Shaping a minibinder for a Sel1 repeat protein

The starting design is an 82-residue helical minibinder that lays its first two helices against a Sel1 repeat family protein from Hyphomicrobiales. Every structure and outcome here is computed, so each is plausible but unconfirmed by measurement.

Target sequence: MLTRAGEGVEKSDVEAARWMKQAADARNVAGELEYALMLFNGVGVAKDEPGAAKLLVRAANRDNPVAQNRLARLLAAGRGAPKNLVEAMKWHILARSAGAQDEWLDDQLATLSQEQRAKADEAVRRYLGR

Starting binder: MSREDVARLFAFVKAVVEEANEKDEETYEEAVEATLDLLDSYADLDDEELIEALKEYLRTGGDDPESLERLRRVYERALRRR

This is the structural model for those sequences.
Amino acid sequence: MLTRAGEGVEKSDVEAARWMKQAADARNVAGELEYALMLFNGVGVAKDEPGAAKLLVRAANRDNPVAQNRLARLLAAGRGAPKNLVEAMKWHILARSAGAQDEWLDDQLATLSQEQRAKADEAVRRYLGR
Amino acid sequence: MSREDVARLFAFVKAVVEEANEKDEETYEEAVEATLDLLDSYADLDDEELIEALKEYLRTGGDDPESLERLRRVYERALRRR
Repeated sequence: MLTRAGEGVEKSDVEAARWMKQAADARNVAGELEYALMLFNGVGVAKDEPGAAKLLVRAANRDNPVAQNRLARLLAAGRGAPKNLVEAMKWHILARSAGAQDEWLDDQLATLSQEQRAKADEAVRRYLGR
Repeated sequence: MSREDVARLFAFVKAVVEEANEKDEETYEEAVEATLDLLDSYADLDDEELIEALKEYLRTGGDDPESLERLRRVYERALRRR
């Protein structure tokens, strides 16, 4: 009984990953985000943190605040791409300004120096003026 | 950067190049531009030789044998130093 219930969930996940990949390939931002999370967690598809990060970078640069928040988390933790607190702060500021509050990121980035914060602020200004 | 960080950065850039080579020109240019900007944010982290090799690999779309060979040498050296 337990194995059949688990098997049914796994098959549903594989089918969902296939549909989200198709949406991501078609540049649907919601599908792109969901597929990135499935890649990151290995849900319905083999785990692929760099592939997830790639999709999040793409969506974040298209002004998607959820993608910006998730990318900031990856960069703060060094998952999918090396840890980069200044770049994480840049994306966190952008996402937060669009309503994506994140207390974990607030805590992780609390230790940035004034110089690091200034670099992040400059990166935000450069992004907004692109 | 740690040994694991070097491998992560390489895997990330490789994933971008592989997808960009399968997409139209505009999509490729956007992905490259976004990734070059990200790579520049790592330049302050002290692995300039690796960053420059990765940027060249990215700019050439993985189609330049000289840039591929340079990246391979620099990548292996970066891993050995860790």

On the binder's first helix, F12 rests against target A53, K54 and V57, and E19 forms salt bridges with target K54 and R58. Binder M1, D5, L9 and Y42 gather around P82 in a target loop, while S41, on the second helix, hydrogen-bonds to target N84. Each mutant is made from, and compared with, the template, meaning the best design so far.

Q: Binder D5 and L9 both lean on target P82. What do D5V and L9W do together?

A: The mutant comes out behind in the prediction. Both new residues still reach the proline, but binder M1 loses it and binder R8 leaves target A81. The bulky tryptophan may crowd the loop, though the valine could also be responsible.

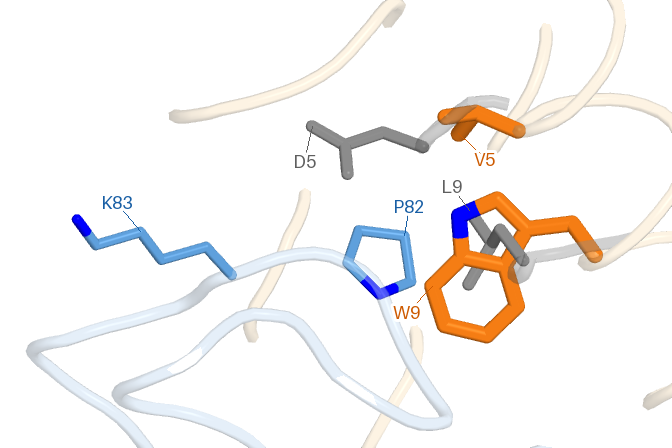
D5V and L9W beside target P82 and K83, with old side chains in gray, new ones in orange and target residues in blue. In every panel, a dashed line is a polar contact in that particular model; only those that persist from model to model count as bonds in the text.

Q: Binder A11 grazes target P50, and E19 pairs with target K54 and R58. How do A11G and E19A fare?

A: They are predicted to be damaging. Glycine loses the light contact, and alanine only brushes target K54. The lost salt bridges are a likely cause, although glycine may also loosen the helix.

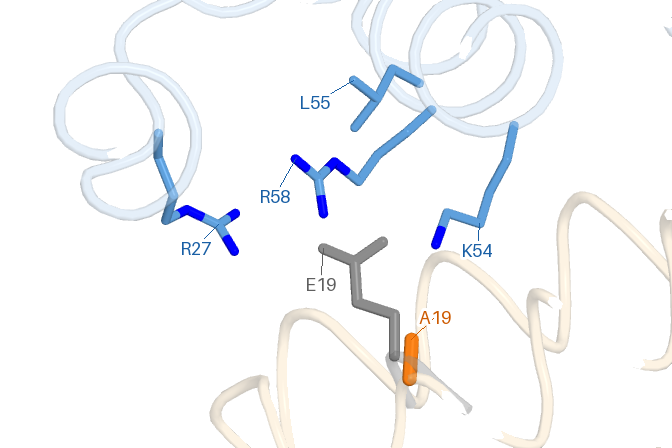
E19A with target R27, K54, L55 and R58.

Q: Binder L9 meets target P82, and F12 covers target A53, K54 and V57. What follows from L9V with F12E?

A: This mutant is predicted to bind far more weakly, and it cannot be placed reliably on the target. Shortening one side chain while putting a charge against a largely nonpolar patch probably costs too much packing.

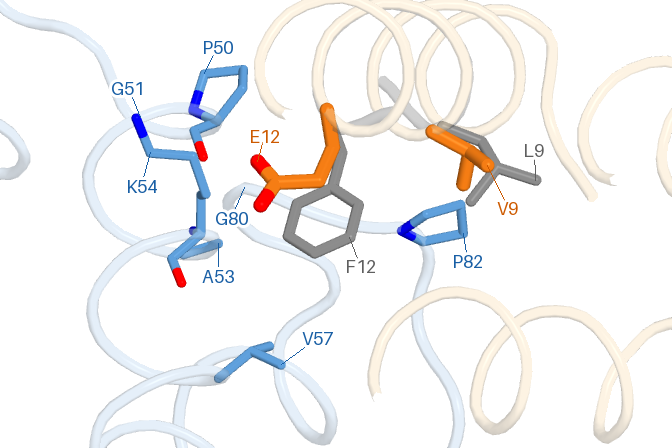
F12E and L9V, overlaid on the template's pose, near target A53, K54, V57 and P82.

Q: Binder L36, on the second helix, has no lasting contact with the target. What does L36S do?

A: It comes out ahead in the prediction and enters the template. Serine makes no lasting contact either. Binder A15 now meets target P50 and the backbone of binder S41 loses its hydrogen bond to target N84, so the helices may settle differently, but the contacts leave the gain unexplained.

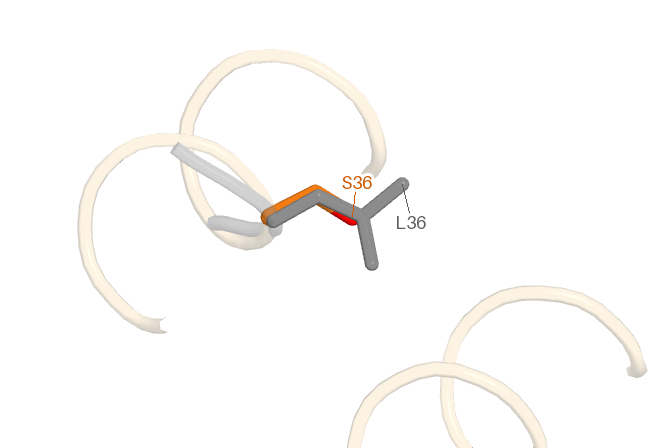
L36S, with no target residue near enough to draw.

Q: Binder E19 pairs with target K54 and R58, and K23, in the following loop, pairs with target D25. What about E19D with K23L?

A: The pair is predicted to be advantageous, and both replacements carry forward. Aspartate keeps the bridge to target K54 but not R58, and leucine rests against target D25. Binder E22 gains a bridge to target K21, despite nearing the like-charged D25, and binder E26 reaches target R27. These neighboring contacts may explain the gain, which cannot be assigned to either replacement alone.

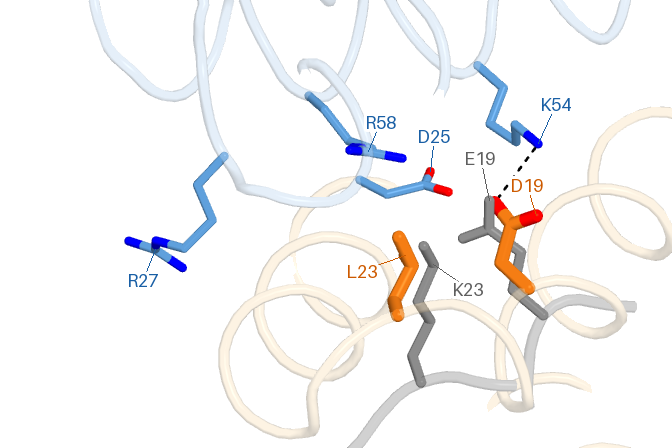
E19D and K23L with target D25, R27, K54 and R58.

Q: Binder F12 lies on target A53, K54 and V57, and D19 pairs with target K54. How does F12L with D19Y compare?

A: It falls far behind in the prediction, with no dependable placement on the target. Tyrosine cannot form the salt bridge and leucine offers less surface than phenylalanine, but this mutant cannot separate the two effects.

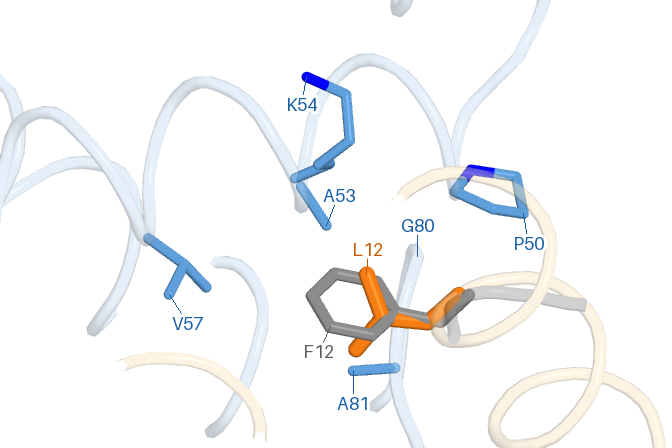
F12L with target P50, A53, K54, V57, G80 and A81.

Q: Binder D19 holds a salt bridge to target K54. What is the effect of D19N alone?

A: Much weaker binding is predicted. Asparagine only skims the lysine, binder R8 leaves target G80 and A81, and binder E26 leaves target R27. Since asparagine is nearly the shape of aspartate, the negative charge appears to be what matters.

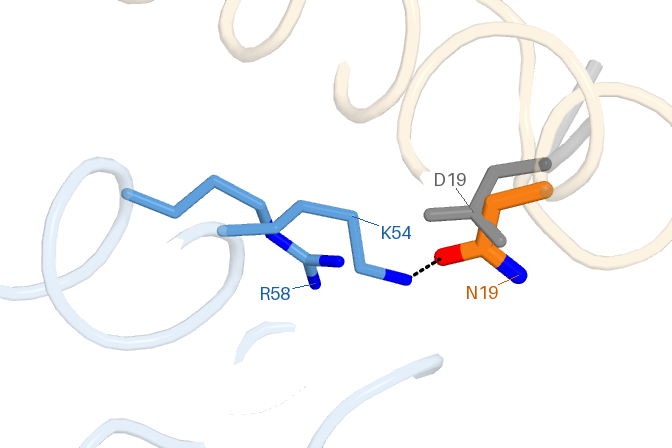
D19N with target K54 and R58.

Q: Binder F12 sits on the target's A53, K54 and V57, and loop residue L45 touches target N84. What comes of F12N with L45R?

A: They are predicted to be tolerated, and the template stays unchanged. Asparagine hydrogen-bonds to the backbone of target G80 and touches A81, while the new arginine makes no lasting contact. Binder R8 gains hydrogen bonds to the backbone of target G78 and A81, so polar contacts may offset the lost packing.

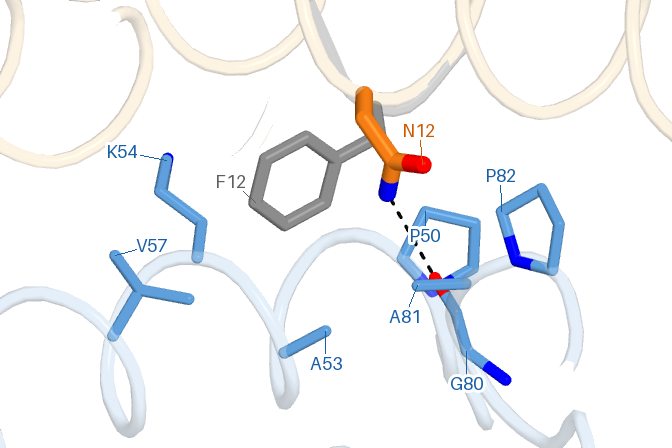
F12N near target A53, K54, V57, G80 and A81.

Q: Binder L38, on the second helix, lies against target E87. What does L38F change?

A: The prediction is about level, so leucine stays. The ring instead meets target V57, L75 and A81, a nonpolar patch that seems to have room for it without offering a net gain.

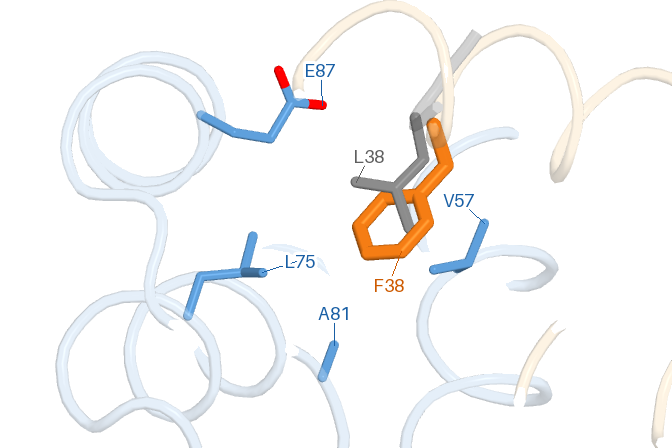
L38F with target V57, L75, A81 and E87.

Q: Binder A15 lightly touches target K54, while Y42 lies against target P82 and N84 and hydrogen-bonds to the P82 backbone. How do A15E and Y42N fare?

A: The prediction finds them severely damaging and yields no trustworthy binding arrangement. Asparagine probably cannot match the tyrosine's reach and flat surface, and glutamate may crowd a close approach. Either could be responsible.

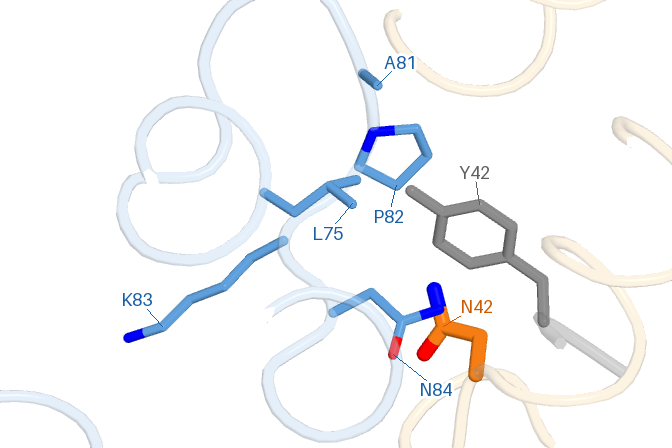
Y42N with target L75, A81, P82, K83 and N84.

Q: Binder D5 touches target P82. What happens with D5E?

A: It is predicted to be tolerated and is not adopted. Glutamate keeps the proline contact, and binder R8 gains a hydrogen bond to the backbone of target G78. Either acid seems to fit this edge of the interface.

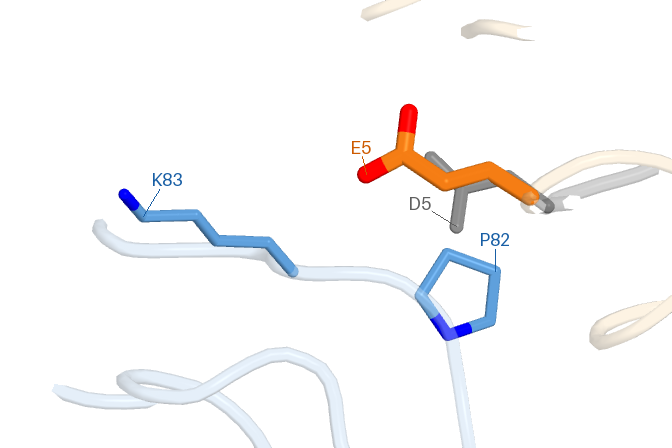
D5E with target P82 and K83.

Q: Binder D19 pairs with target K54, and L23 rests against target D25. What do D19F and L23Y bring?

A: This mutant comes out far behind in the prediction. Phenylalanine touches target K54, and tyrosine turns to target R58, making a hydrogen bond, while binder E26 loses target R27. The new contacts apparently cannot make up for the missing salt bridge.

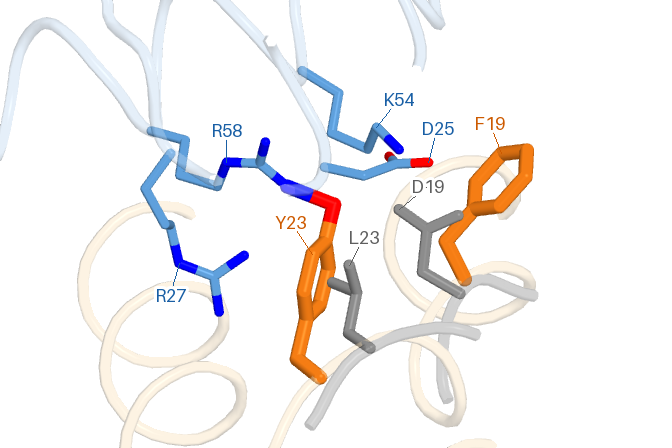
L23Y and D19F with target D25, R27, K54 and R58.

Q: With binder D19 again starting from its bridge to target K54, what does D19Y do by itself?

A: It is predicted to bind far more weakly. Tyrosine lies along the lysine and hydrogen-bonds to target D25, which binder L23 no longer touches. The lost charge is again the likely cause, and this replacement could account for the earlier result with F12L.

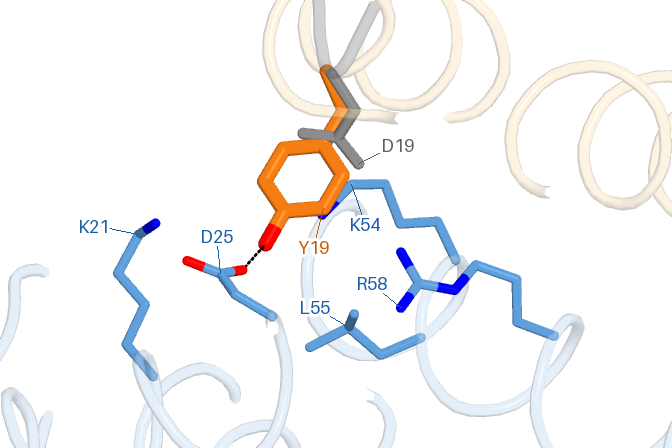
D19Y with target K21, D25, K54, L55 and R58.

Q: Binder D19 both touches target K54 and pairs with its charge. Where does D19T land?

A: It lands behind the template in the prediction. Threonine keeps the touch without the salt bridge, and binder R8 leaves target G80 and A81. A small polar group seems to be no substitute for an acid.

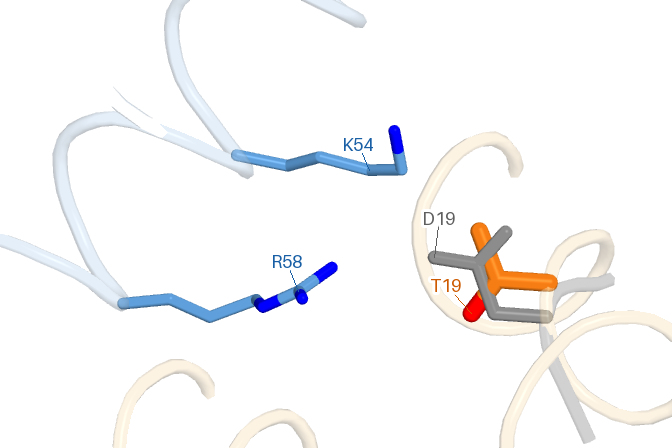
D19T with target K54 and R58.

Q: Binder L23 sits against target D25. What is the result of L23M?

A: Weaker binding is predicted. Methionine leaves target D25 and merely grazes target R58. The branched, less flexible leucine may seat this binder loop better.

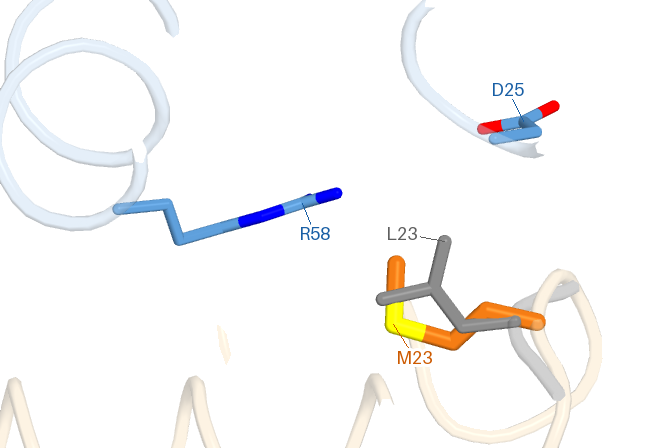
L23M with target D25 and R58.

Q: Binder S41 hydrogen-bonds to target N84 and touches target E87. What does S41A do?

A: The prediction shows little change, and serine is retained. Alanine still touches target E87 and bonds to N84 through the backbone, which suggests that the hydroxyl is dispensable.

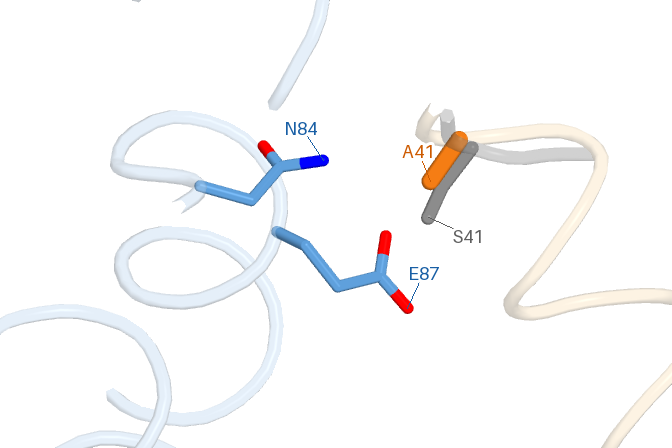
S41A with target N84 and E87.

Q: Binder F12 contacts target A53, K54 and V57, while K14 has no lasting target contact. What about F12L with K14M?

A: This mutant is predicted to bind more tightly and becomes the template. Leucine keeps target A53 and K54 but gives up V57, methionine makes no lasting contact, and binder A11 settles against target P50. A smaller side chain may let the helix sit closer there, or methionine may steady it, and neither is tested alone.

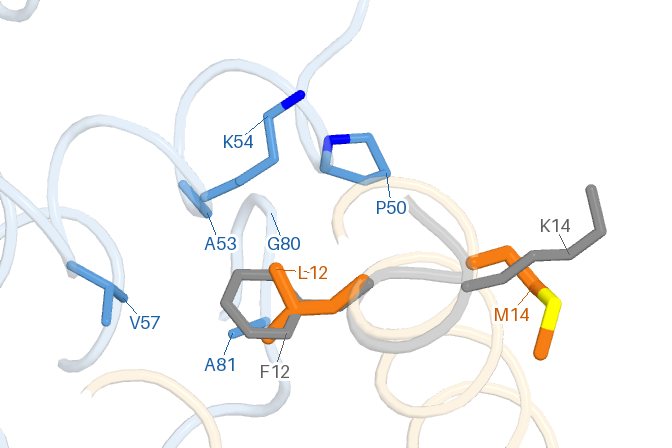
F12L and K14M near target P50, A53, K54 and V57.

Q: Binder T35 brushes target V57, and S41 bonds to target N84 and touches E87. How do T35N and S41K fare?

A: They are predicted to be highly damaging, leaving the binder's position uncertain. Lysine may be too long for a spot that accepts serine or alanine, even with the acidic target E87 nearby. Asparagine, which suits helices poorly, may contribute too.

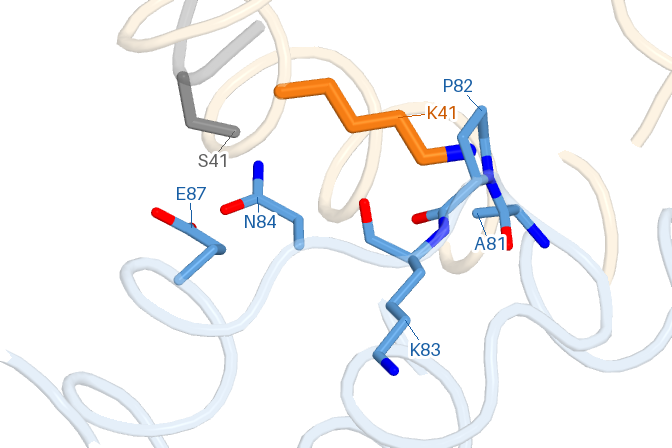
S41K, overlaid on the template's pose, with target A81, P82, K83, N84 and E87.

The best design overall carries F12L, K14M, E19D, K23L and L36S. It comes out far ahead of the start in the prediction, with a confidently modelled interface.

Final binder: MSREDVARLFALVMAVVEDANELDEETYEEAVEATSDLLDSYADLDDEELIEALKEYLRTGGDDPESLERLRRVYERALRRR

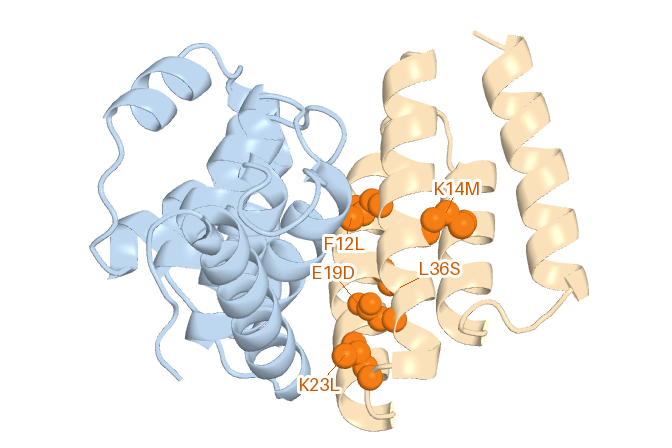
The final complex, with the target in pale blue, the binder in pale orange and side chains that differ from the start as orange spheres.

Above all, the predictions favor an acid at binder position 19, facing target K54. They favor leucine over methionine at 23, beside target D25, and the final model has binder E22, E26 and E30 pairing with target K21, R27 and R62. Along the target helix bearing P50, A53 and K54, the favored design offers small side chains at 11 and 15 and nonpolar ones at 12 and 16, although asparagine at 12 is tolerated alongside L45R.

At the target loop from G78 to N84, the predictions favor keeping binder R8, L9 and Y42, with a small residue at 41. Position 5 accepts either acid, and 38 accepts leucine or phenylalanine. The clearest thing to avoid is a neutral residue at 19. On the weaker evidence of paired replacements, the predictions also discourage glutamate at 12 or 15, lysine at 41, resizing L9 and shortening Y42.